# Point mutations in a minibinder against MngR

The target was the mannosyl-D-glycerate transport/metabolism system repressor MngR from Micromonospora.

Target sequence: MHRRKPLYEHVVDDITASIRVGTLKPGDKLPSIAQLVEQYGISHTMIKFALRILGERGLIETHQGKGSYVAERPQ

Starting minibinder sequence: HNLAAMFTDDFVEDFKEDIKEDLREMKRKGASDAAVAAFFENVVAIIELLAEATGNYPKALRLYQEVVQIFIDFANQ

Predicted starting complex, target first:
Amino acid sequence: MHRRKPLYEHVVDDITASIRVGTLKPGDKLPSIAQLVEQYGISHTMIKFALRILGERGLIETHQGKGSYVAERPQ
Amino acid sequence: HNLAAMFTDDFVEDFKEDIKEDLREMKRKGASDAAVAAFFENVVAIIELLAEATGNYPKALRLYQEVVQIFIDFANQ
């Protein structure tokens, strides 16, 4: 990688680390997109993409009308 | 874990619209030219990831060109 780490990767890494160390537990609800935008101080575009990455990795699950949640441990 | 499945026409349209909305918000808040340039670089990083994940470089190039035009249009406002 020849360039600075993209902002969406920082969000992905931070949430991944929080899940790994147990700060965010299986079944916990993530803050909303708007709350994450405010918390990280970055754009909606970056937050939405970060959440898509986390979902594709199986770390979170999105439930329509209810938000995104830390996935139960995949085994 | 298949990022390639994300690169649909629906995603492309949502992605472009999200960029436009973020740029409008940045203008309203008086964001610096440097902040806009950093946003552009981060958007390009997403396009590069999608190109690498899918191998669909023609589609990624088209998206890049459309995004460049979005930023040009924003700069001319």
């Amino acid at each position: 990688m020849h360039r600075r780490k993209p902002l969406y990767e920082h969000v992905v890494d931070d949430i991944t680390a929080s899940i790994r160390v147990g700060t965010l537990k299986p079944g916990d609800k993530l803050p909303s997109i708007a709350q994450l935008v405010e918390q990280y101080g970055i754009s909606h575009t970056m937050i939405k993409f970060a959440l898509r990455i986390l979902g594709e990795r199986g770390l979170i699950e999105t439930h329509q009308g209810k938000g995104s949640y830390v996935a139960e441990r995949p085994q | 874990h298949n990022l390639a499945a994300m690169f649909t026409d629906d995603f492309v349209e949502d992605f472009k619209e999200d960029i436009k909305e973020d740029l409008r918000e940045m203008k309203r808040k008086g964001a610096s030219d440097a902040a806009v340039a950093a946003f552009f670089e981060n958007v390009v990083a997403i396009i590069e990831l999608l190109a690498e994940a899918t191998g669909n470089y023609p589609k990624a190039l088209r998206l890049y060109q459309e995004v460049v035009q979005i930023f040009i249009d924003f700069a001319n406002q």

Nothing was measured experimentally; all structures and binding effects were computational predictions.

(1) The first design changed leucine 49 to tyrosine in the binder's second helix, where the leucine lay against target Tyr8 and Phe49. So edited, the binder was predicted to bind more strongly, and it became the incumbent, the basis for subsequent mutation and comparison. Tyr49 touched target Phe49 and reached Ile53, which binder Leu3 released. The longer aromatic side chain probably covered this hydrophobic patch more fully.

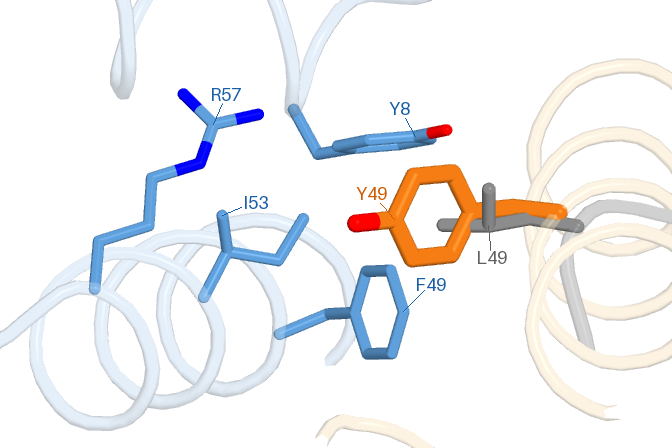
Leucine 49 (gray) to tyrosine (orange), with target Tyr8, Phe49, Ile53 and Arg57 in blue. These views use one predicted model apiece and draw its polar contacts as dashes; the text counts only contacts that most of the models share.

(2) Mutating glutamate 48 to glycine, also in the second helix, replaced a residue salt-bridged to target Arg3. With glycine, the modelled grip was about the same, and the incumbent stayed. Gly48 made no lasting target contact, suggesting that the salt bridge contributed little.

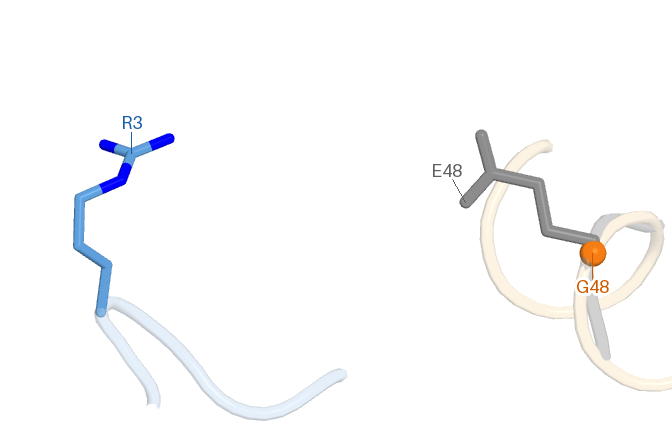
Glutamate 48 to glycine, with target Arg3.

(3) Isoleucine 46 to phenylalanine altered a second-helix residue nestled among target Tyr8, Met46 and Phe49. The computed effect on binding was strongly negative, and isoleucine was retained. Phe46 touched target Tyr8, Phe49 and Ile53 and made a backbone hydrogen bond with Tyr8, but left Met46. Binder Met6 and Phe11 lost target Phe49, while binder Phe15 moved onto it from Thr45. The bulky ring apparently disturbed the surrounding packing.

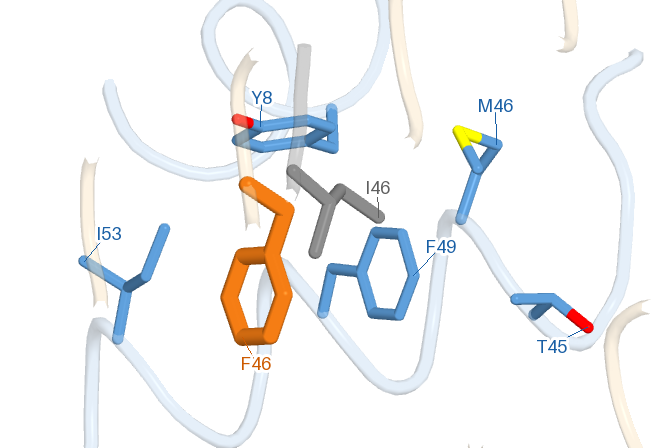
Isoleucine 46 to phenylalanine, with target Tyr8, Thr45, Met46, Phe49 and Ile53.

(4) The next design changed aspartate 22 to arginine in the first helix. The aspartate touched target Ser43 and His44 and hydrogen-bonded to the backbone of His44 and Thr45 and to the Thr45 side chain. With arginine in place, the binder was predicted to fall far short of the incumbent and was set aside. No reliable binding arrangement emerged. A long, positive side chain presumably could not replace a compact hydrogen-bond acceptor at the start of a target helix.

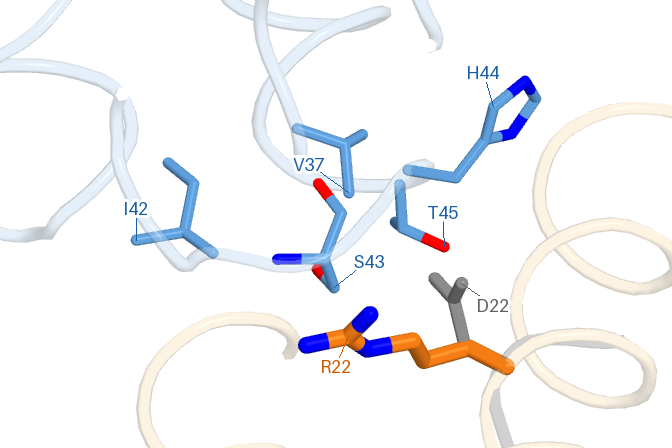
Aspartate 22 to arginine, overlaid on the earlier design's pose, with target Val37, Ile42, Ser43, His44 and Thr45.

(5) Histidine 1 to asparagine changed the tip of the binder's N-terminal loop, which only grazed target Glu56 and Arg57. Modelling suggested that this might leave the binder about as potent as the incumbent, which stood. Asn1 found no stable partner, consistent with a loosely held chain end.

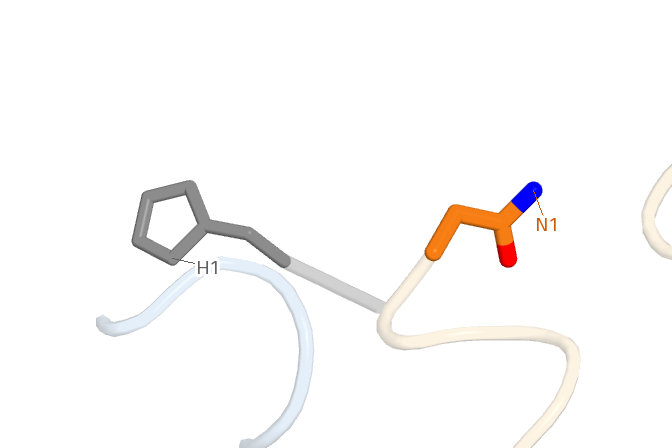
Histidine 1 to asparagine, with the old binder overlaid on the new pose and no target residue near enough to draw.

(6) Aspartate 18 to glutamine replaced a first-helix residue that lay against target Thr45 and Lys48, with a backbone hydrogen bond to the former and a salt bridge to the latter. Thus mutated, the binder was expected to bind about as strongly, and the change was not kept. Gln18 touched target His44, Thr45 and Lys48 and hydrogen-bonded to Lys48, whose salt bridge passed to binder Asp14. Binder Asp22, however, lost its packing and backbone hydrogen bond with target His44, so gains and losses may have cancelled.

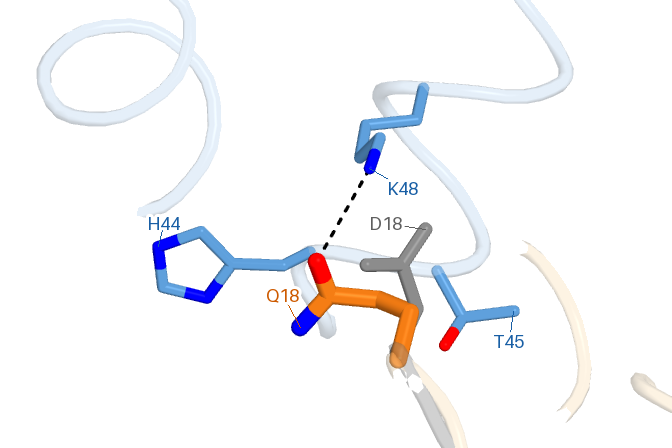
Aspartate 18 to glutamine, with target His44, Thr45 and Lys48.

(7) Lysine 16 to leucine affected a first-helix position with no persistent target contact. With leucine, the predicted hold was essentially unchanged, and the incumbent remained. Leu16 did not engage the target either, so its hydrophobicity probably added nothing to the interface.

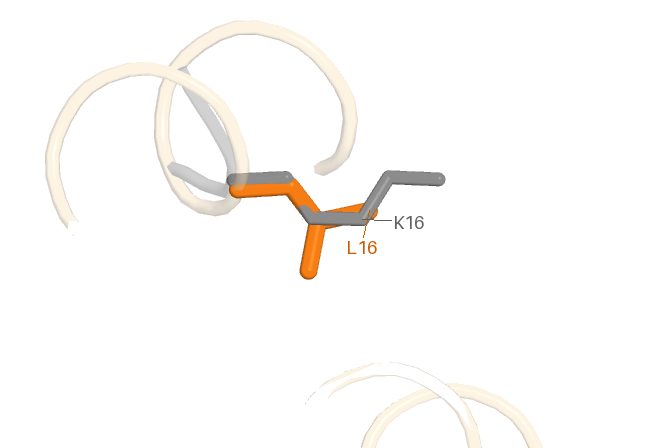
Lysine 16 to leucine, with no target residue near enough to draw.

(8) Isoleucine 19 to serine changed a first-helix residue whose only target contact was a backbone hydrogen bond with Thr45. The modelled effect on binding was negative, and the mutation was dropped. Ser19 kept that bond, but binder Asp22 no longer rested against target His44. The isoleucine may have braced the helix that positioned Asp22, a role less suited to a small polar residue.

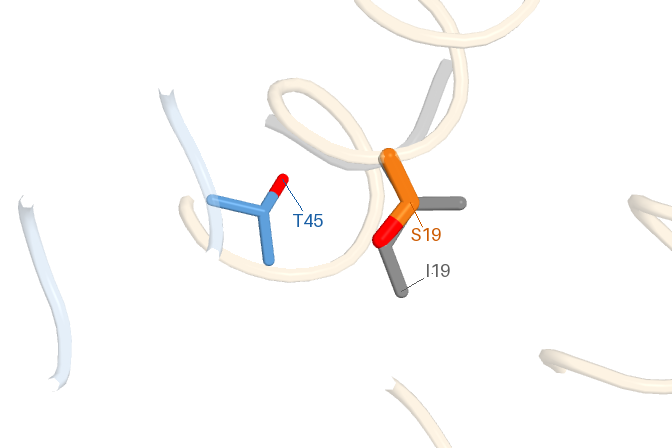
Isoleucine 19 to serine, with target Thr45.

(9) Leucine 50 to phenylalanine enlarged a second-helix side chain that leaned on target Phe49. With this mutation, the binder greatly underperformed the incumbent in the predictions, and leucine stayed. Phe50 still touched target Phe49, but binder Tyr49 lost target Ile53, suggesting that the rigid ring fitted poorly and shifted its neighbour.

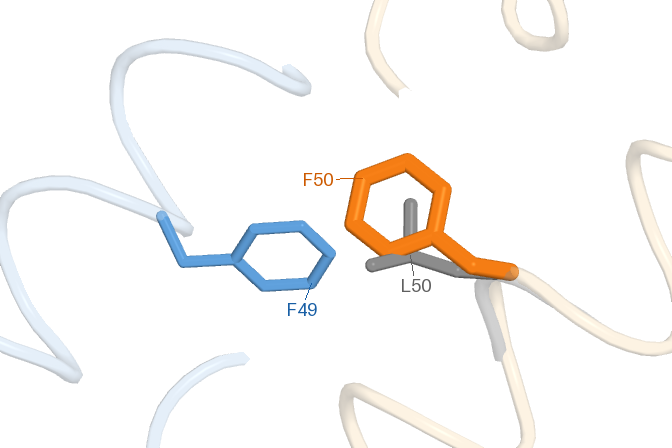
Leucine 50 to phenylalanine, with target Phe49.

(10) Asparagine 42 to phenylalanine replaced a second-helix residue that touched target Leu7 and Met46 and hydrogen-bonded to the Leu7 backbone. The calculations indicated that this might render the binder far less potent than the incumbent, which was retained. The complex could not be modelled with confidence, leaving the new contacts unknown. Phenylalanine could not supply the amide's hydrogen bond and may also have been too large.

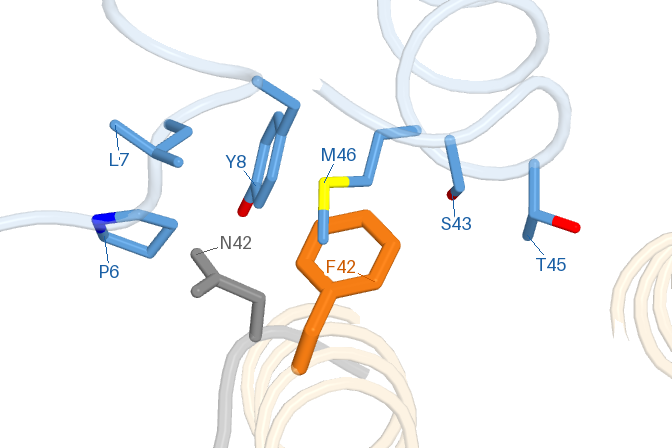
Asparagine 42 to phenylalanine, with target Pro6, Leu7, Tyr8, Ser43, Thr45 and Met46.

(11) Methionine 6 to leucine altered the N-terminal loop, where the methionine contacted target Phe49 and Arg52. Edited this way, the binder was predicted to bind more strongly and became the incumbent. Leu6 lay against target Arg52 and Glu56, and both it and binder Ala5 gained backbone hydrogen bonds with Arg52. The shorter, branched side chain may have settled the loop against the target helix.

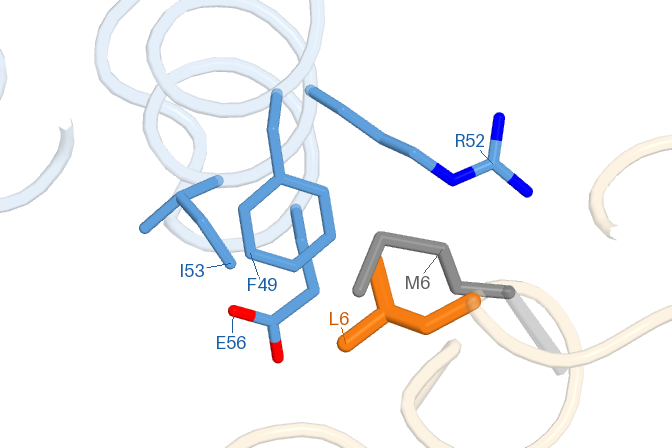
Methionine 6 to leucine, with target Phe49, Arg52, Ile53 and Glu56.

(12) Aspartate 18 to threonine revisited the first-helix residue that contacted target Thr45 and formed a salt bridge with Lys48. With threonine, the computed grip improved, and this design became the incumbent. Thr18 touched target His44 and Thr45 and hydrogen-bonded to Lys48. Binder Asp14 took over the salt bridge, and binder Asp22 gained a hydrogen bond to target His44. Since glutamine had also recruited Asp14, threonine's advantage more likely lay in being compact enough to reinforce the Asp22 contacts.

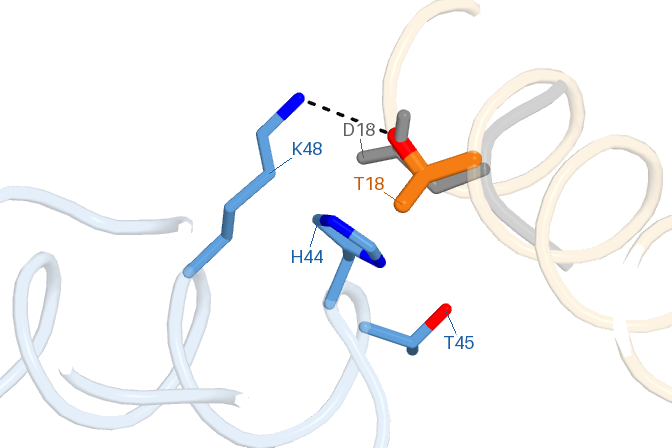
Aspartate 18 to threonine, with target His44, Thr45 and Lys48.

(13) Threonine 18 to tryptophan changed the same position, now in contact with target His44, Thr45 and Lys48. The predicted effect on binding was sharply negative, and threonine was kept. Trp18 spread across target Thr45, Lys48, Phe49 and Arg52, with a backbone hydrogen bond to Thr45. Target Arg52 paired with binder Asp14 but lost its hydrogen bonds to Ala5 and Leu6 and its contact with Phe11. The large ring seemingly drew that arginine away from the binder's loop.

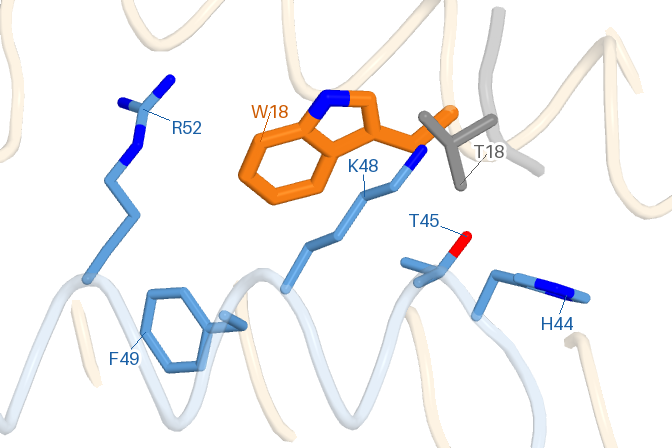
Threonine 18 to tryptophan, with target His44, Thr45, Lys48, Phe49 and Arg52.

(14) Threonine 8 to serine trimmed a binder loop residue that only brushed target Arg52. With serine in place, the binder roughly matched the incumbent in predicted binding, and the mutation was not adopted. Ser8 made equally faint contact, so the methyl group probably mattered little.

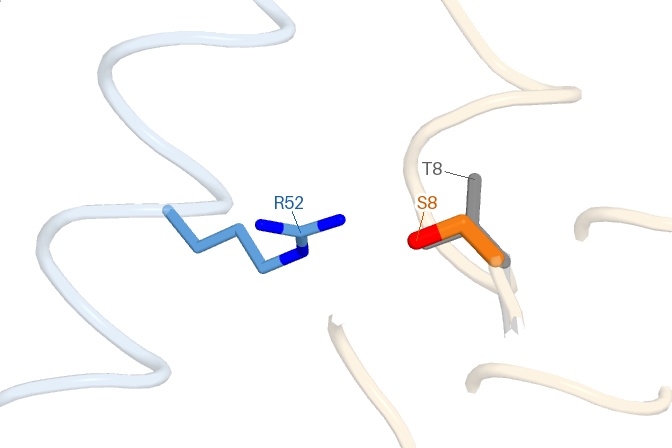
Threonine 8 to serine, with target Arg52.

(15) Leucine 50 to proline returned to the second-helix residue resting on target Phe49. Modelling suggested that this might make the binder much less potent than the incumbent, which stood. Pro50 had no sustained target contact, and binder Leu6 lost its backbone hydrogen bond with target Arg52, although binder Thr18 gained packing against target Lys48. Proline probably distorted the helix as well as removing a hydrophobic contact.

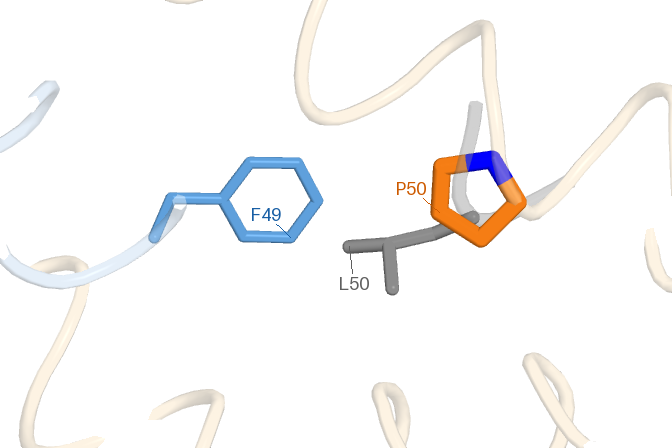
Leucine 50 to proline, with target Phe49.

(16) Leucine 50 to glutamate placed an acidic side chain at that same contact with target Phe49. So changed, the binder was expected to bind far less strongly, and leucine was again retained. Glu50 still touched target Phe49 and added a salt bridge with Arg52, which apparently did not repay the cost of placing a charge against a hydrophobic surface.

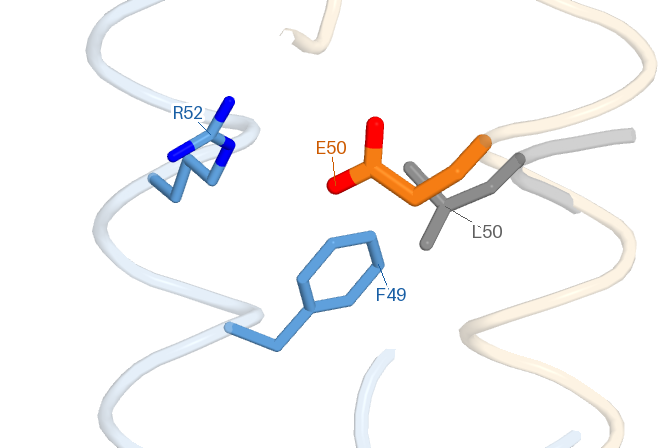
Leucine 50 to glutamate, with target Phe49 and Arg52.

(17) Valine 36 to threonine altered a second-helix residue that did not consistently touch the target. With threonine, the modelled grip was about the same, and the incumbent remained. Thr36 likewise stayed clear of the target, and its similar shape presumably made it easy to accommodate.

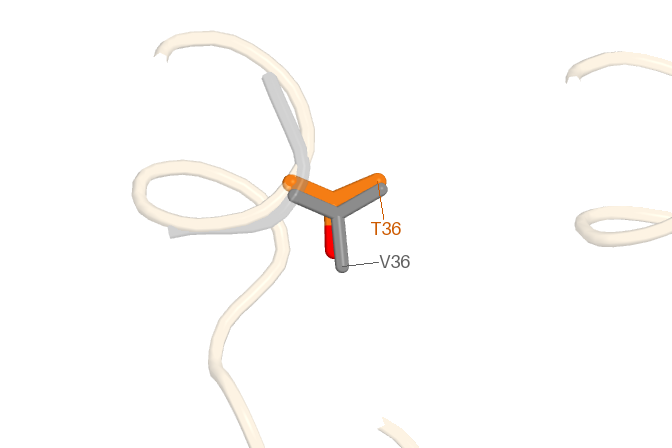
Valine 36 to threonine, with no target residue near enough to draw.

The best overall was design 12, which combined leucine 49 to tyrosine, methionine 6 to leucine and aspartate 18 to threonine. Its interface was modelled with confidence, and it was predicted to bind far better than the starting design.

Final sequence: HNLAALFTDDFVEDFKETIKEDLREMKRKGASDAAVAAFFENVVAIIEYLAEATGNYPKALRLYQEVVQIFIDFANQ

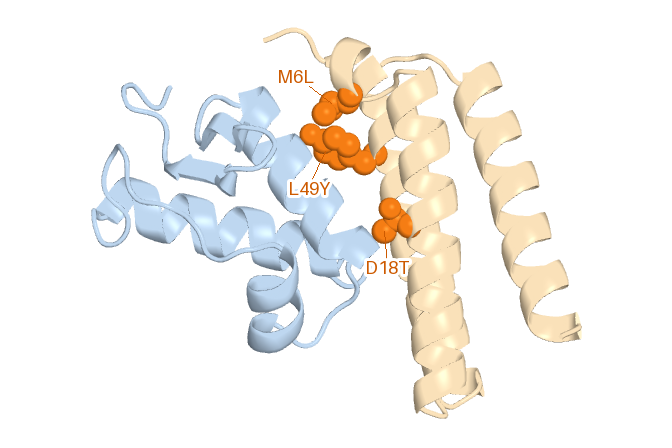
The final complex, with the target pale blue, the binder pale orange and the side chains that differ from the start as orange spheres.

The predictions favored a binder with two small polar anchors: Asp22, hydrogen-bonded to target His44 and Thr45, and Asn42, hydrogen-bonded to the backbone of target Leu7. They also favored closely fitted cover for the hydrophobic patch of target Tyr8, Met46, Phe49 and Ile53. The binder supplied this with aliphatic Ile46 and Leu50 and aromatic Tyr49, which in the final model touched target Tyr8 as well as Phe49 and Ile53. Binder Phe11, Phe15 and Phe39 also lined the interface but were never varied. In supporting roles, the preferred binder residues were a compact, polar threonine at 18 beside target Lys48, a leucine at 6 beside target Arg52 and Glu56, and isoleucine rather than serine at 19.

The predictions disfavored bulky replacements for either anchor, large rings at binder positions 18, 46 and 50, and proline or a negative charge at 50, even where these made new contacts. The substitutions tried at binder positions 1, 8, 16, 36 and 48 made little predicted difference.